Interviewer: The binder covers a surface of a YigZ family protein from Dellaglioa, made of a helix, neighbouring strands and loops.

The target is: MSKNYLTIKKSGSDTLIEKKSAFICQIARITNEEEALIFIASVRKLEPKARHHCFAYTFNLDSEIQRQSDDGEPSGTAGVPILEVIKAKQLKNICIVVSRKFGGIKLGTGGLIRAYSNAASQTIDAIGVVERILQTELICQVAYQNVGKLENYLEKNNIIIQHVTYLESVSFTLAVDQKELTTLQDHLIDLLNNQVTFKLGQNLYNELSIQ

The starting 94-residue minibinder is: MSAELLDFLAGLVDDAEREVRATGGDNMHVFNGVRGAFDEARDRASDLAELSRLLREVIEEVLERLQGDDPEERSRVLLDIAAGLRERARERRQ

Computed backbone of the complex, before any changes:
């Protein structure tokens, strides 16, 4: 199962003003429920004068868990709209809290739904979205006479060399998407007439901006 | 948590302090900066539960100290957090 996923680029915040009410949206990455609860508690302390701290969060890529709360708003007017934005944008490992400071003009149920949805959506747009791509270090060990052939192949196929180590033989360290690992190894075996050995290194995430 | 990770995190907190000072950021920018530092450190951590507990401690300190609108206190809090992380790193090396 792929572990690639979309999430917000970084923690951030933005404010929507609607009918003089402020909807202060704060977003963070999370990996578990404890992180979400810490974030929500922190937002409550950061915005103590807001009467409502509505939220939604998702985590656990293998068996996704979703949570949401209206925090005293009318049922279904805040938490569900926020969660639906997360789902529509296909975001994972994210917690969104929207704190509302009442501005003296009532919005009604439809107005609240739209304000909470728009506050979440505009804040996500302002922060930006990335795809987190799970990669594994592939260490390719070749003899010196094969360095040029390997380098040419990697350049032609736009494969980034993270570093090269020169000893009795030459080791190329590549960051390779896990789903393409076997395919690349097979191609290199064919290219080099089986004159290559492989080791796997650390797993790491690469982040690509989504525009 | 390794001494190396603690030093890395301290450096990221220093970066957050410089950004807040340079931009005139408010308490929210301090909060987001600290969380951003921990977000970046997460990929290097072998024990996410320990990192989460440290984040809780650090955020509690930030919220306790930043109850007003004081730019110098924002800088002091971040510098103290970075120093504390480096002290933890020194303790781990002993």
């Amino acid at each position: 199962m792929s572990k690639n996923y979309l999430t917000i680029k970084k923690s951030g915040s933005d404010t929507l003003i609607e009918k003089k009410s402020a909807f202060i949206c704060q977003i963070a990455r999370i990996t578990n429920e404890e992180e979400a609860l810490i974030f929500i508690a922190s937002v409550r302390k950061l915005e103590p004068k807001a009467r409502h701290h509505c939220f939604a969060y998702t985590f656990n890529l293998d068996s996704e868990i979703q949570r949401q709360s209206d925090d005293g708003e009318p049922s279904g007017t805040a938490g569900v709209p926020i969660l639906e934005v997360i789902k529509a944008k296909q975001l994972k490992n994210i917690c969104i809290v929207v704190s509302r400071k009442f501005g003296g003009i009532k919005l009604g149920t439809g107005g609240l739904i739209r304000a909470y949805s728009n506050a979440a959506s505009q804040t996500i747009d302002a922060i930006g979205v990335v795809e987190r791509i799970l990669q594994t270090e592939l260490i390719c060990q070749v003899a010196y006479q094969n360095v040029g052939k390997l380098e040419n192949y990697l350049e032609k196929n736009n494969i980034i060399i993270q570093h090269v180590t020169y000893l009795e033989s030459v080791s190329f360290t590549l960051a390779v998407d896990q789903k393409e690992l076997t395919t690349l190894q097979d191609h290199l075996i064919d290219l080099l007439n089986n004159q290559v050995t492989f080791k796997l290194g650390q797993n790491l995430y690469n982040e690509l901006s989504i525009q | 948590m390794s001494a190396e990770l603690l030093d890395f995190l301290a450096g990221l907190v220093d970066d957050a302090e410089r950004e807040v000072r340079a931009t005139g950021g408010d308490n929210m920018h301090v909060f987001n900066g600290v969380r951003g530092a921990f977000d970046e450190a997460r990929d290097r951590a072998s024990d996410l539960a320990e990192l989460s507990r440290l984040l809780r401690e650090v955020i509690e300190e930030v919220l306790e100290r930043l109850q007003g609108d004081d730019p110098e206190e924002r800088s002091r809090v971040l510098l103290d957090i970075a120093a504390g992380l480096r002290e933890r790193a020194r303790e781990r090396r002993q």

How is binding judged?

Designer: Every verdict comes from a predicted interface, so structures and outcomes alike are computed, not measured.

Interviewer: Met28, in the binder's second helix, rests against target Ser13 and Gln26. Does M28L improve affinity?

Designer: No, predicted affinity is steady. Leucine only grazes those residues and target Leu46, suggesting that close packing here adds little in this background.

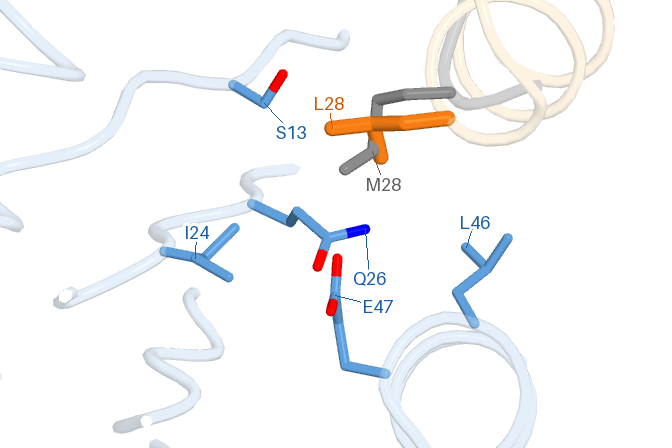
M28L, with the old side chain gray, the new one orange, and target residues including Ser13, Gln26 and Leu46 blue. Here and below, any dashes link polar atoms that lie close in one sampled model; the text goes by what most predictions agree on, which may be fewer bonds.

Interviewer: Arg56, in the binder's third helix, forms a salt bridge with target Glu34 and touches Ile38. Any penalty from R56L?

Designer: None predicted, and no bonus either. Leucine touches both, so its packing may compensate for the lost bridge.

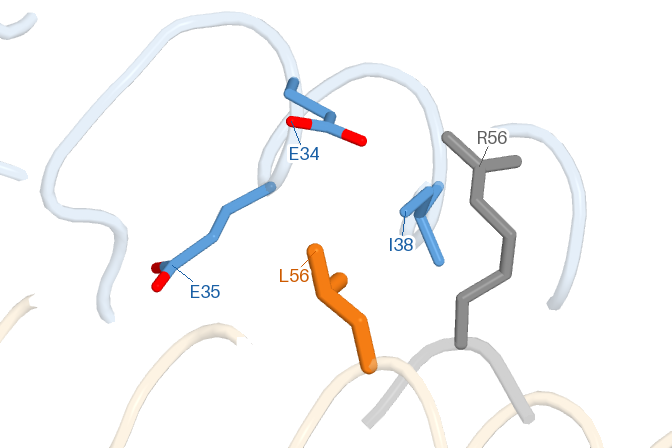
R56L beside target Glu34, Glu35 and Ile38.

Interviewer: Binder Asp39, in the second helix, hydrogen-bonds to target Ser11. Which way does D39M shift affinity?

Designer: Sharply downward, in the prediction. The variant has no reliable placement, so I can only infer that this spot prefers a short polar or acidic group.

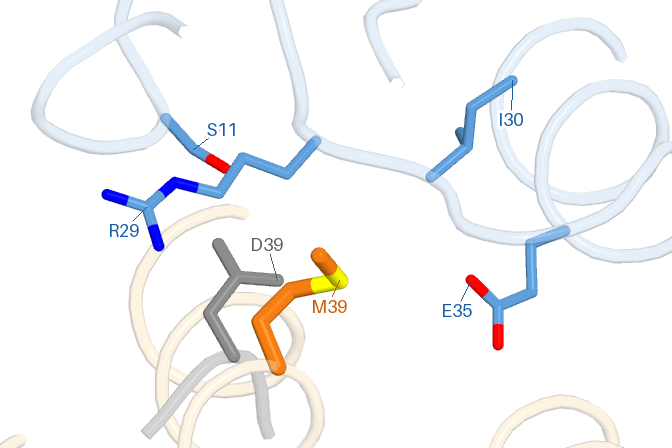
D39M near target Ser11, Arg29 and Glu35.

Interviewer: On that same helix, binder Asn32 touches target Gly12 and hydrogen-bonds to Ser13. Characterise the outcome of N32K.

Designer: Severely impaired predicted binding, with the binder's position uncertain. A long, positively charged side chain may be unwelcome against this strand.

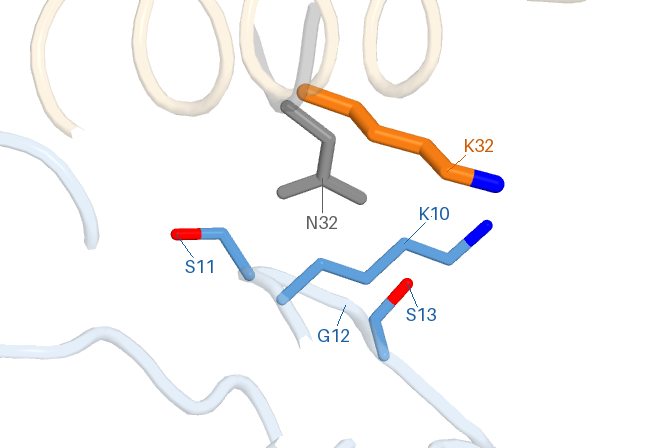
N32K laid onto the parent's pose, near target Lys10, Ser11, Gly12 and Ser13.

Interviewer: One turn along, binder Arg35 lies against target Phe39. Does R35F give the target a stronger partner?

Designer: Yes, a far stronger one is predicted, and R35F enters the parent sequence. The ring meets target Ile38 and Phe39, a hydrophobic patch that probably suits it better than a charged group. Binder Asp39 also trades its hydrogen bond for a salt bridge with target Arg29, and binder Arg42 gains a hydrogen bond to target Thr31.

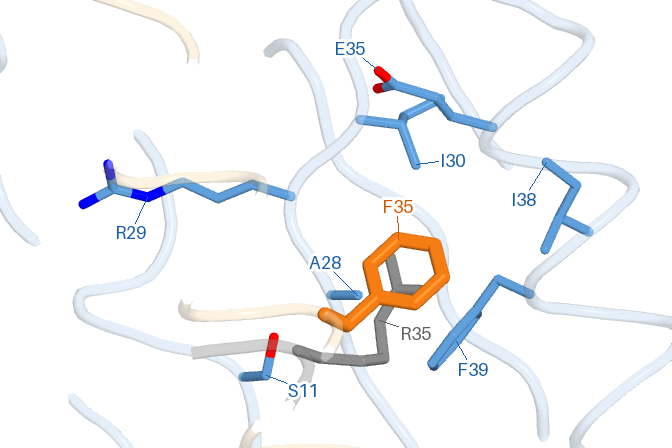
R35F beside target Ala28, Ile38 and Phe39.

Interviewer: Binder Asp43, further along the second helix, pairs with target Arg132. Any penalty from D43W?

Designer: Yes, a predicted penalty. Tryptophan lies against target Arg132 and Tyr205, but that apparently cannot replace the salt bridge. Binder Arg42 also loses its hydrogen bond.

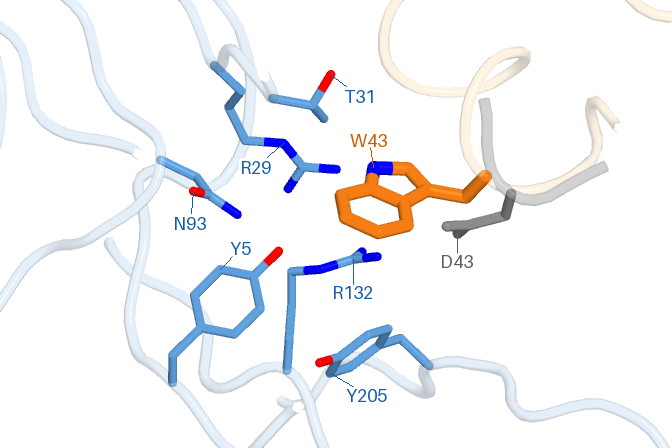
D43W near target Arg132 and Tyr205.

Interviewer: Besides that hydrogen bond to target Thr31, binder Arg42 makes a salt bridge with target Glu35. Does R42V improve affinity?

Designer: No, predicted affinity drops. Valine still touches Thr31 but makes neither polar interaction, which likely explains the loss.

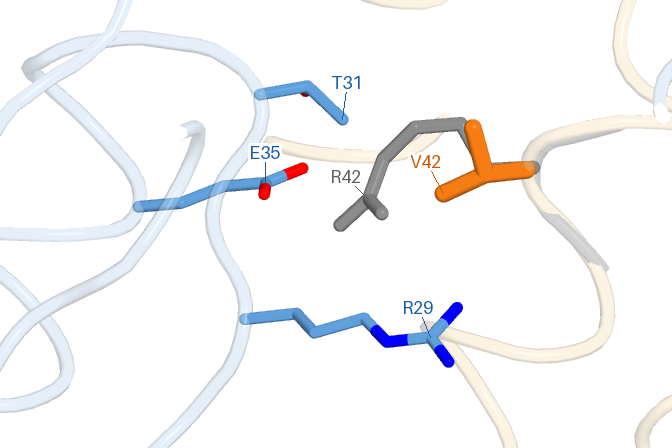
R42V beside target Arg29, Thr31 and Glu35.

Interviewer: Does R42M, a longer replacement for that bridging arginine, carry a penalty?

Designer: Yes, a large computed one. Methionine reaches target Glu35 without pairing with its charge, and binder Asn32 loses contact with target Ser11. Length seems no substitute for charge, though the contacts hardly explain why methionine fares worse than valine.

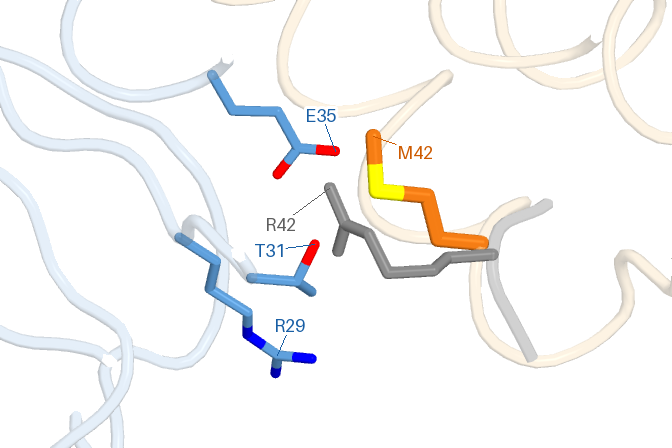
R42M beside target Arg29, Thr31 and Glu35.

Interviewer: Binder Phe35 sits against target Ile38 and Phe39. Predict the direction for F35V.

Designer: Downward; affinity is expected to drop. Valine touches target Ser11 instead, apparently leaving the hydrophobic patch poorly covered. Binder Asn32 gains a backbone hydrogen bond to that serine, but binder Ile59 loses target Ile38, and the hydrogen bond to target Thr31 disappears.

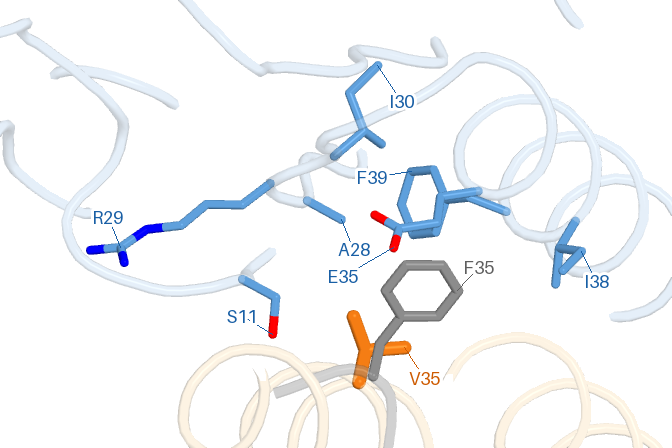
F35V near target Ser11, Ile38 and Phe39.

Interviewer: In the parent sequence, binder Asn32 now rests against target Ser11. How would you characterise N32S?

Designer: Unchanged predicted binding. Serine scarcely reaches Ser11, while binder Arg56 adds packing against target Glu34. The asparagine probably contributes little.

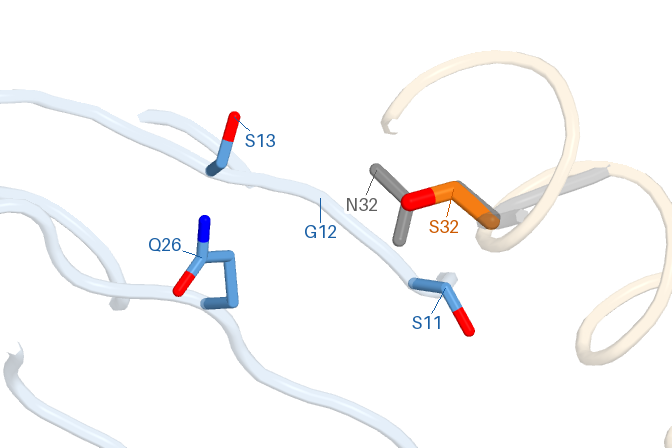
N32S near target Ser11, Gly12, Ser13 and Gln26.

Interviewer: Does replacing that same asparagine through N32Y make a stronger partner?

Designer: No, an equivalent one, as modelled. Tyrosine spreads across target Ser11, Gly12, Ser13, Gln26 and Phe39, so broader contact alone does not seem to be enough.

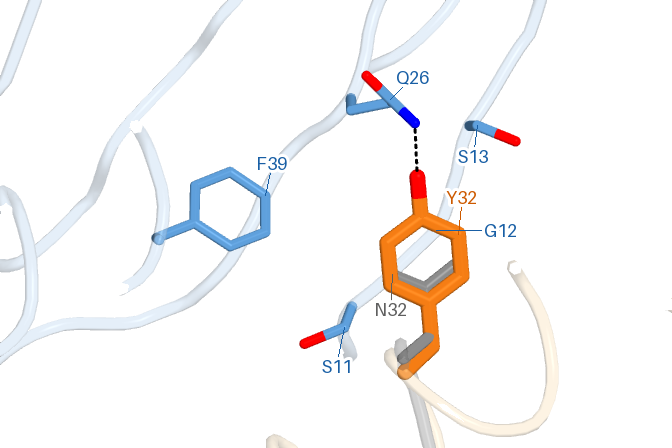
N32Y beside target Ser11, Gly12, Ser13, Gln26 and Phe39.

Interviewer: Binder Ile59, in the third helix, touches target Ile38. Does I59F improve affinity?

Designer: No, computed affinity falls. The ring finds no additional partner, and binder Arg42 loses its hydrogen bond to target Thr31. The extra bulk may nudge the helices out of position.

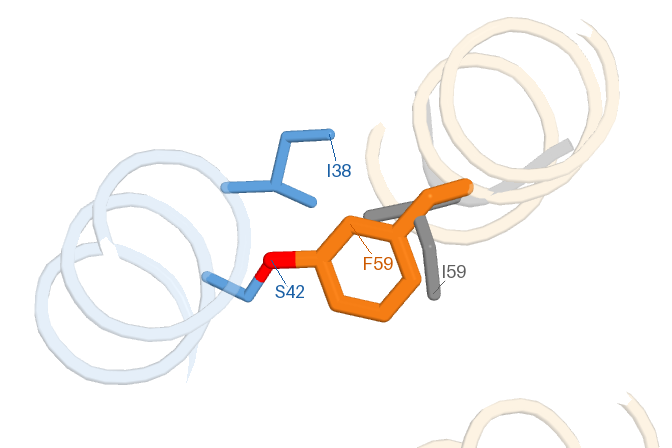
I59F beside target Ile38 and Ser42.

Interviewer: Back at binder Asn32, against target Ser11, is there any penalty from N32F?

Designer: None; it's a predicted bonus, and N32F joins the parent sequence. Phenylalanine covers the same residues as tyrosine, and binder Phe35 gains contact with target Ile30. Perhaps either ring fits, but tyrosine pays for partly burying its hydroxyl.

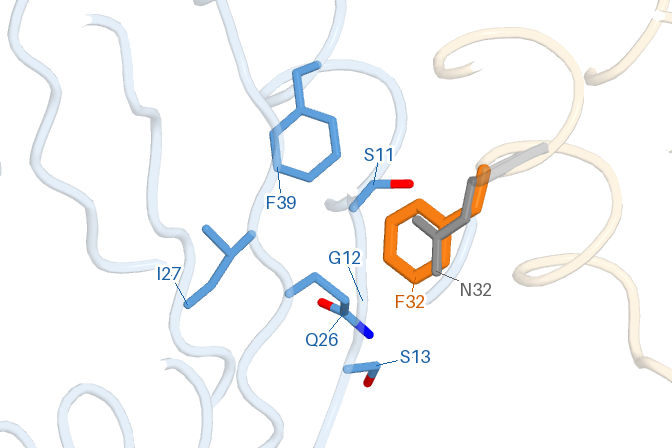
N32F beside target Ser11, Gly12, Ser13, Gln26 and Phe39.

Interviewer: Next door, binder Phe31 contacts target Phe39, Ser42 and Leu46. Which way does F31V move affinity?

Designer: Upward, by prediction, so F31V is carried forward too. Valine keeps Phe39 and Ser42, while binder Asn27 picks up target Leu46 and binder Met28 reaches target Phe39 and Val43. Although binder Phe35 loses target Ile30, the smaller residue may let this end of the helix settle closer.

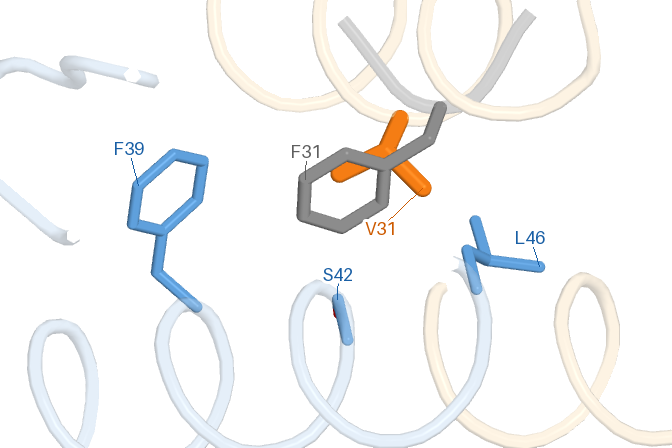
F31V beside target Phe39, Ser42 and Leu46.

Interviewer: Binder Phe35 now touches target Ala28 and Phe39. Characterise the outcome of F35S.

Designer: Essentially unchanged predicted binding, so phenylalanine stays. Serine merely brushes target Ser11. Valine's penalty belongs to an earlier parent sequence, and with binder Phe32 and Met28 now covering target Phe39, position 35 may matter less.

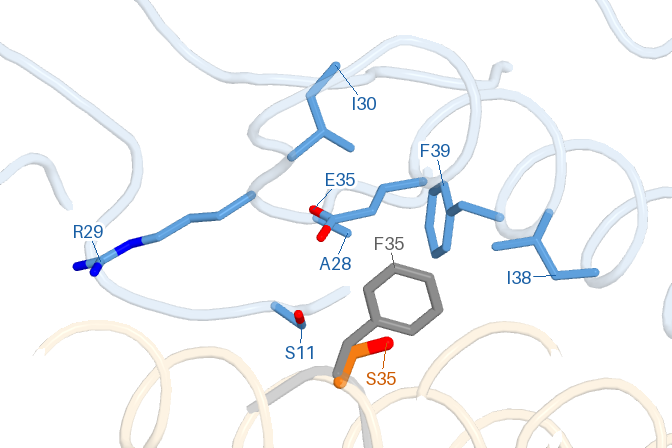
F35S near target Ser11, Ala28 and Phe39.

Interviewer: Binder Arg42 still touches target Thr31 and bridges to Glu35. Does R42K make a stronger partner?

Designer: No, a comparable one is predicted. Lysine keeps both contacts and hydrogen-bonds to Thr31. Set beside valine and methionine, it suggests that positive charge is what counts here.

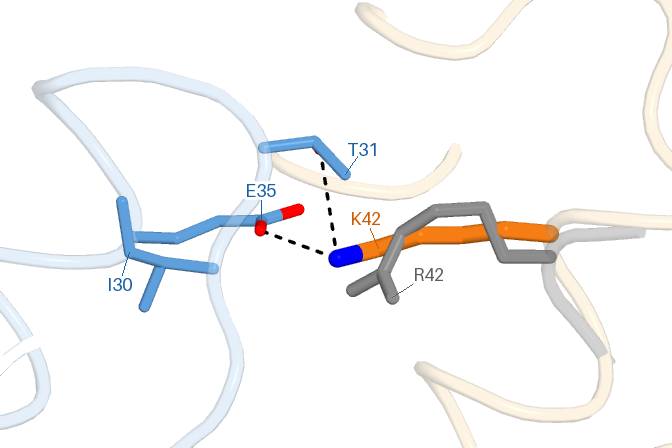
R42K beside target Ile30, Thr31 and Glu35.

Interviewer: Binder Leu55, in the third helix, also lies against target Glu35. Any penalty from L55K?

Designer: Neither a penalty nor a bonus is predicted. Lysine adds a salt bridge to Glu35, but binder Asp39 loses its bridge to target Arg29, binder Arg56 leaves target Ile38, and binder Asp26 approaches the like-charged target Glu47. These changes may cancel out.

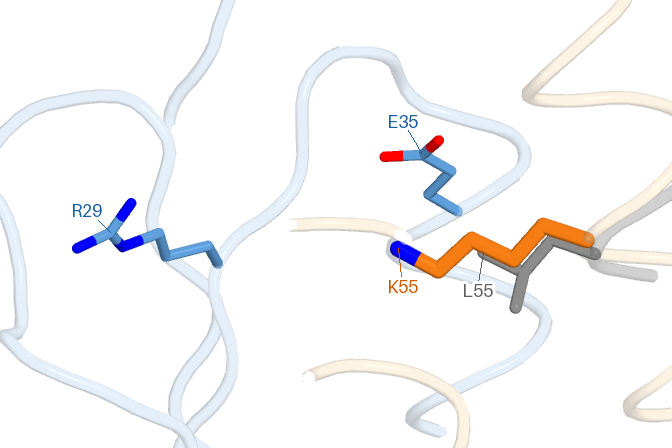
L55K near target Arg29 and Glu35.

Interviewer: Which design ranks best overall?

Designer: F31V/N32F/R35F, whose predicted binding is far better than the start's, with a confidently modelled interface.

Its sequence is: MSAELLDFLAGLVDDAEREVRATGGDNMHVVFGVFGAFDEARDRASDLAELSRLLREVIEEVLERLQGDDPEERSRVLLDIAAGLRERARERRQ

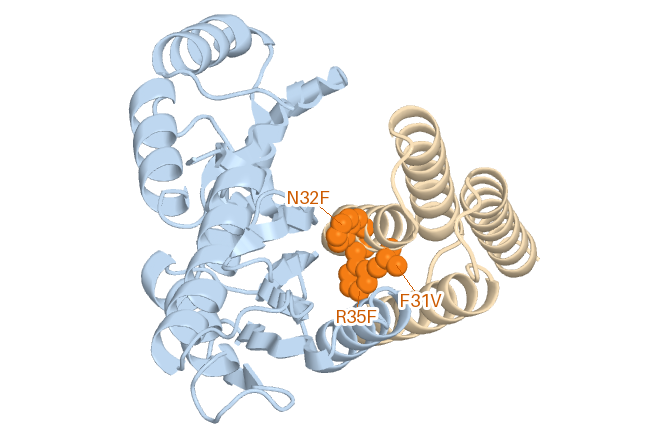
The whole complex, target pale blue and binder pale orange, with the F31V/N32F/R35F side chains as orange spheres.

Interviewer: What does this target want from a binder?

Designer: The predictions favor hydrophobic cover over target Phe39 and the adjacent strands. On the binder's second helix, that means phenylalanine at 32 and a compact valine at 31, with Met28 packing alongside. Phenylalanine at 35 is much preferred to the starting arginine, although serine is tolerated there once the other two edits are present.

Further along, they favor complementary charges: arginine or lysine at binder position 42 for target Glu35, and aspartates at binder positions 39 and 43 for target Arg29 and Arg132. On the third helix, binder Ile59 suits target Ile38, while a salt bridge from binder position 55 or 56 brings no net predicted gain.

They argue against hydrophobic replacements at binder positions 39, 42 and 43, lysine at 32, and phenylalanine's bulk at 31 or 59.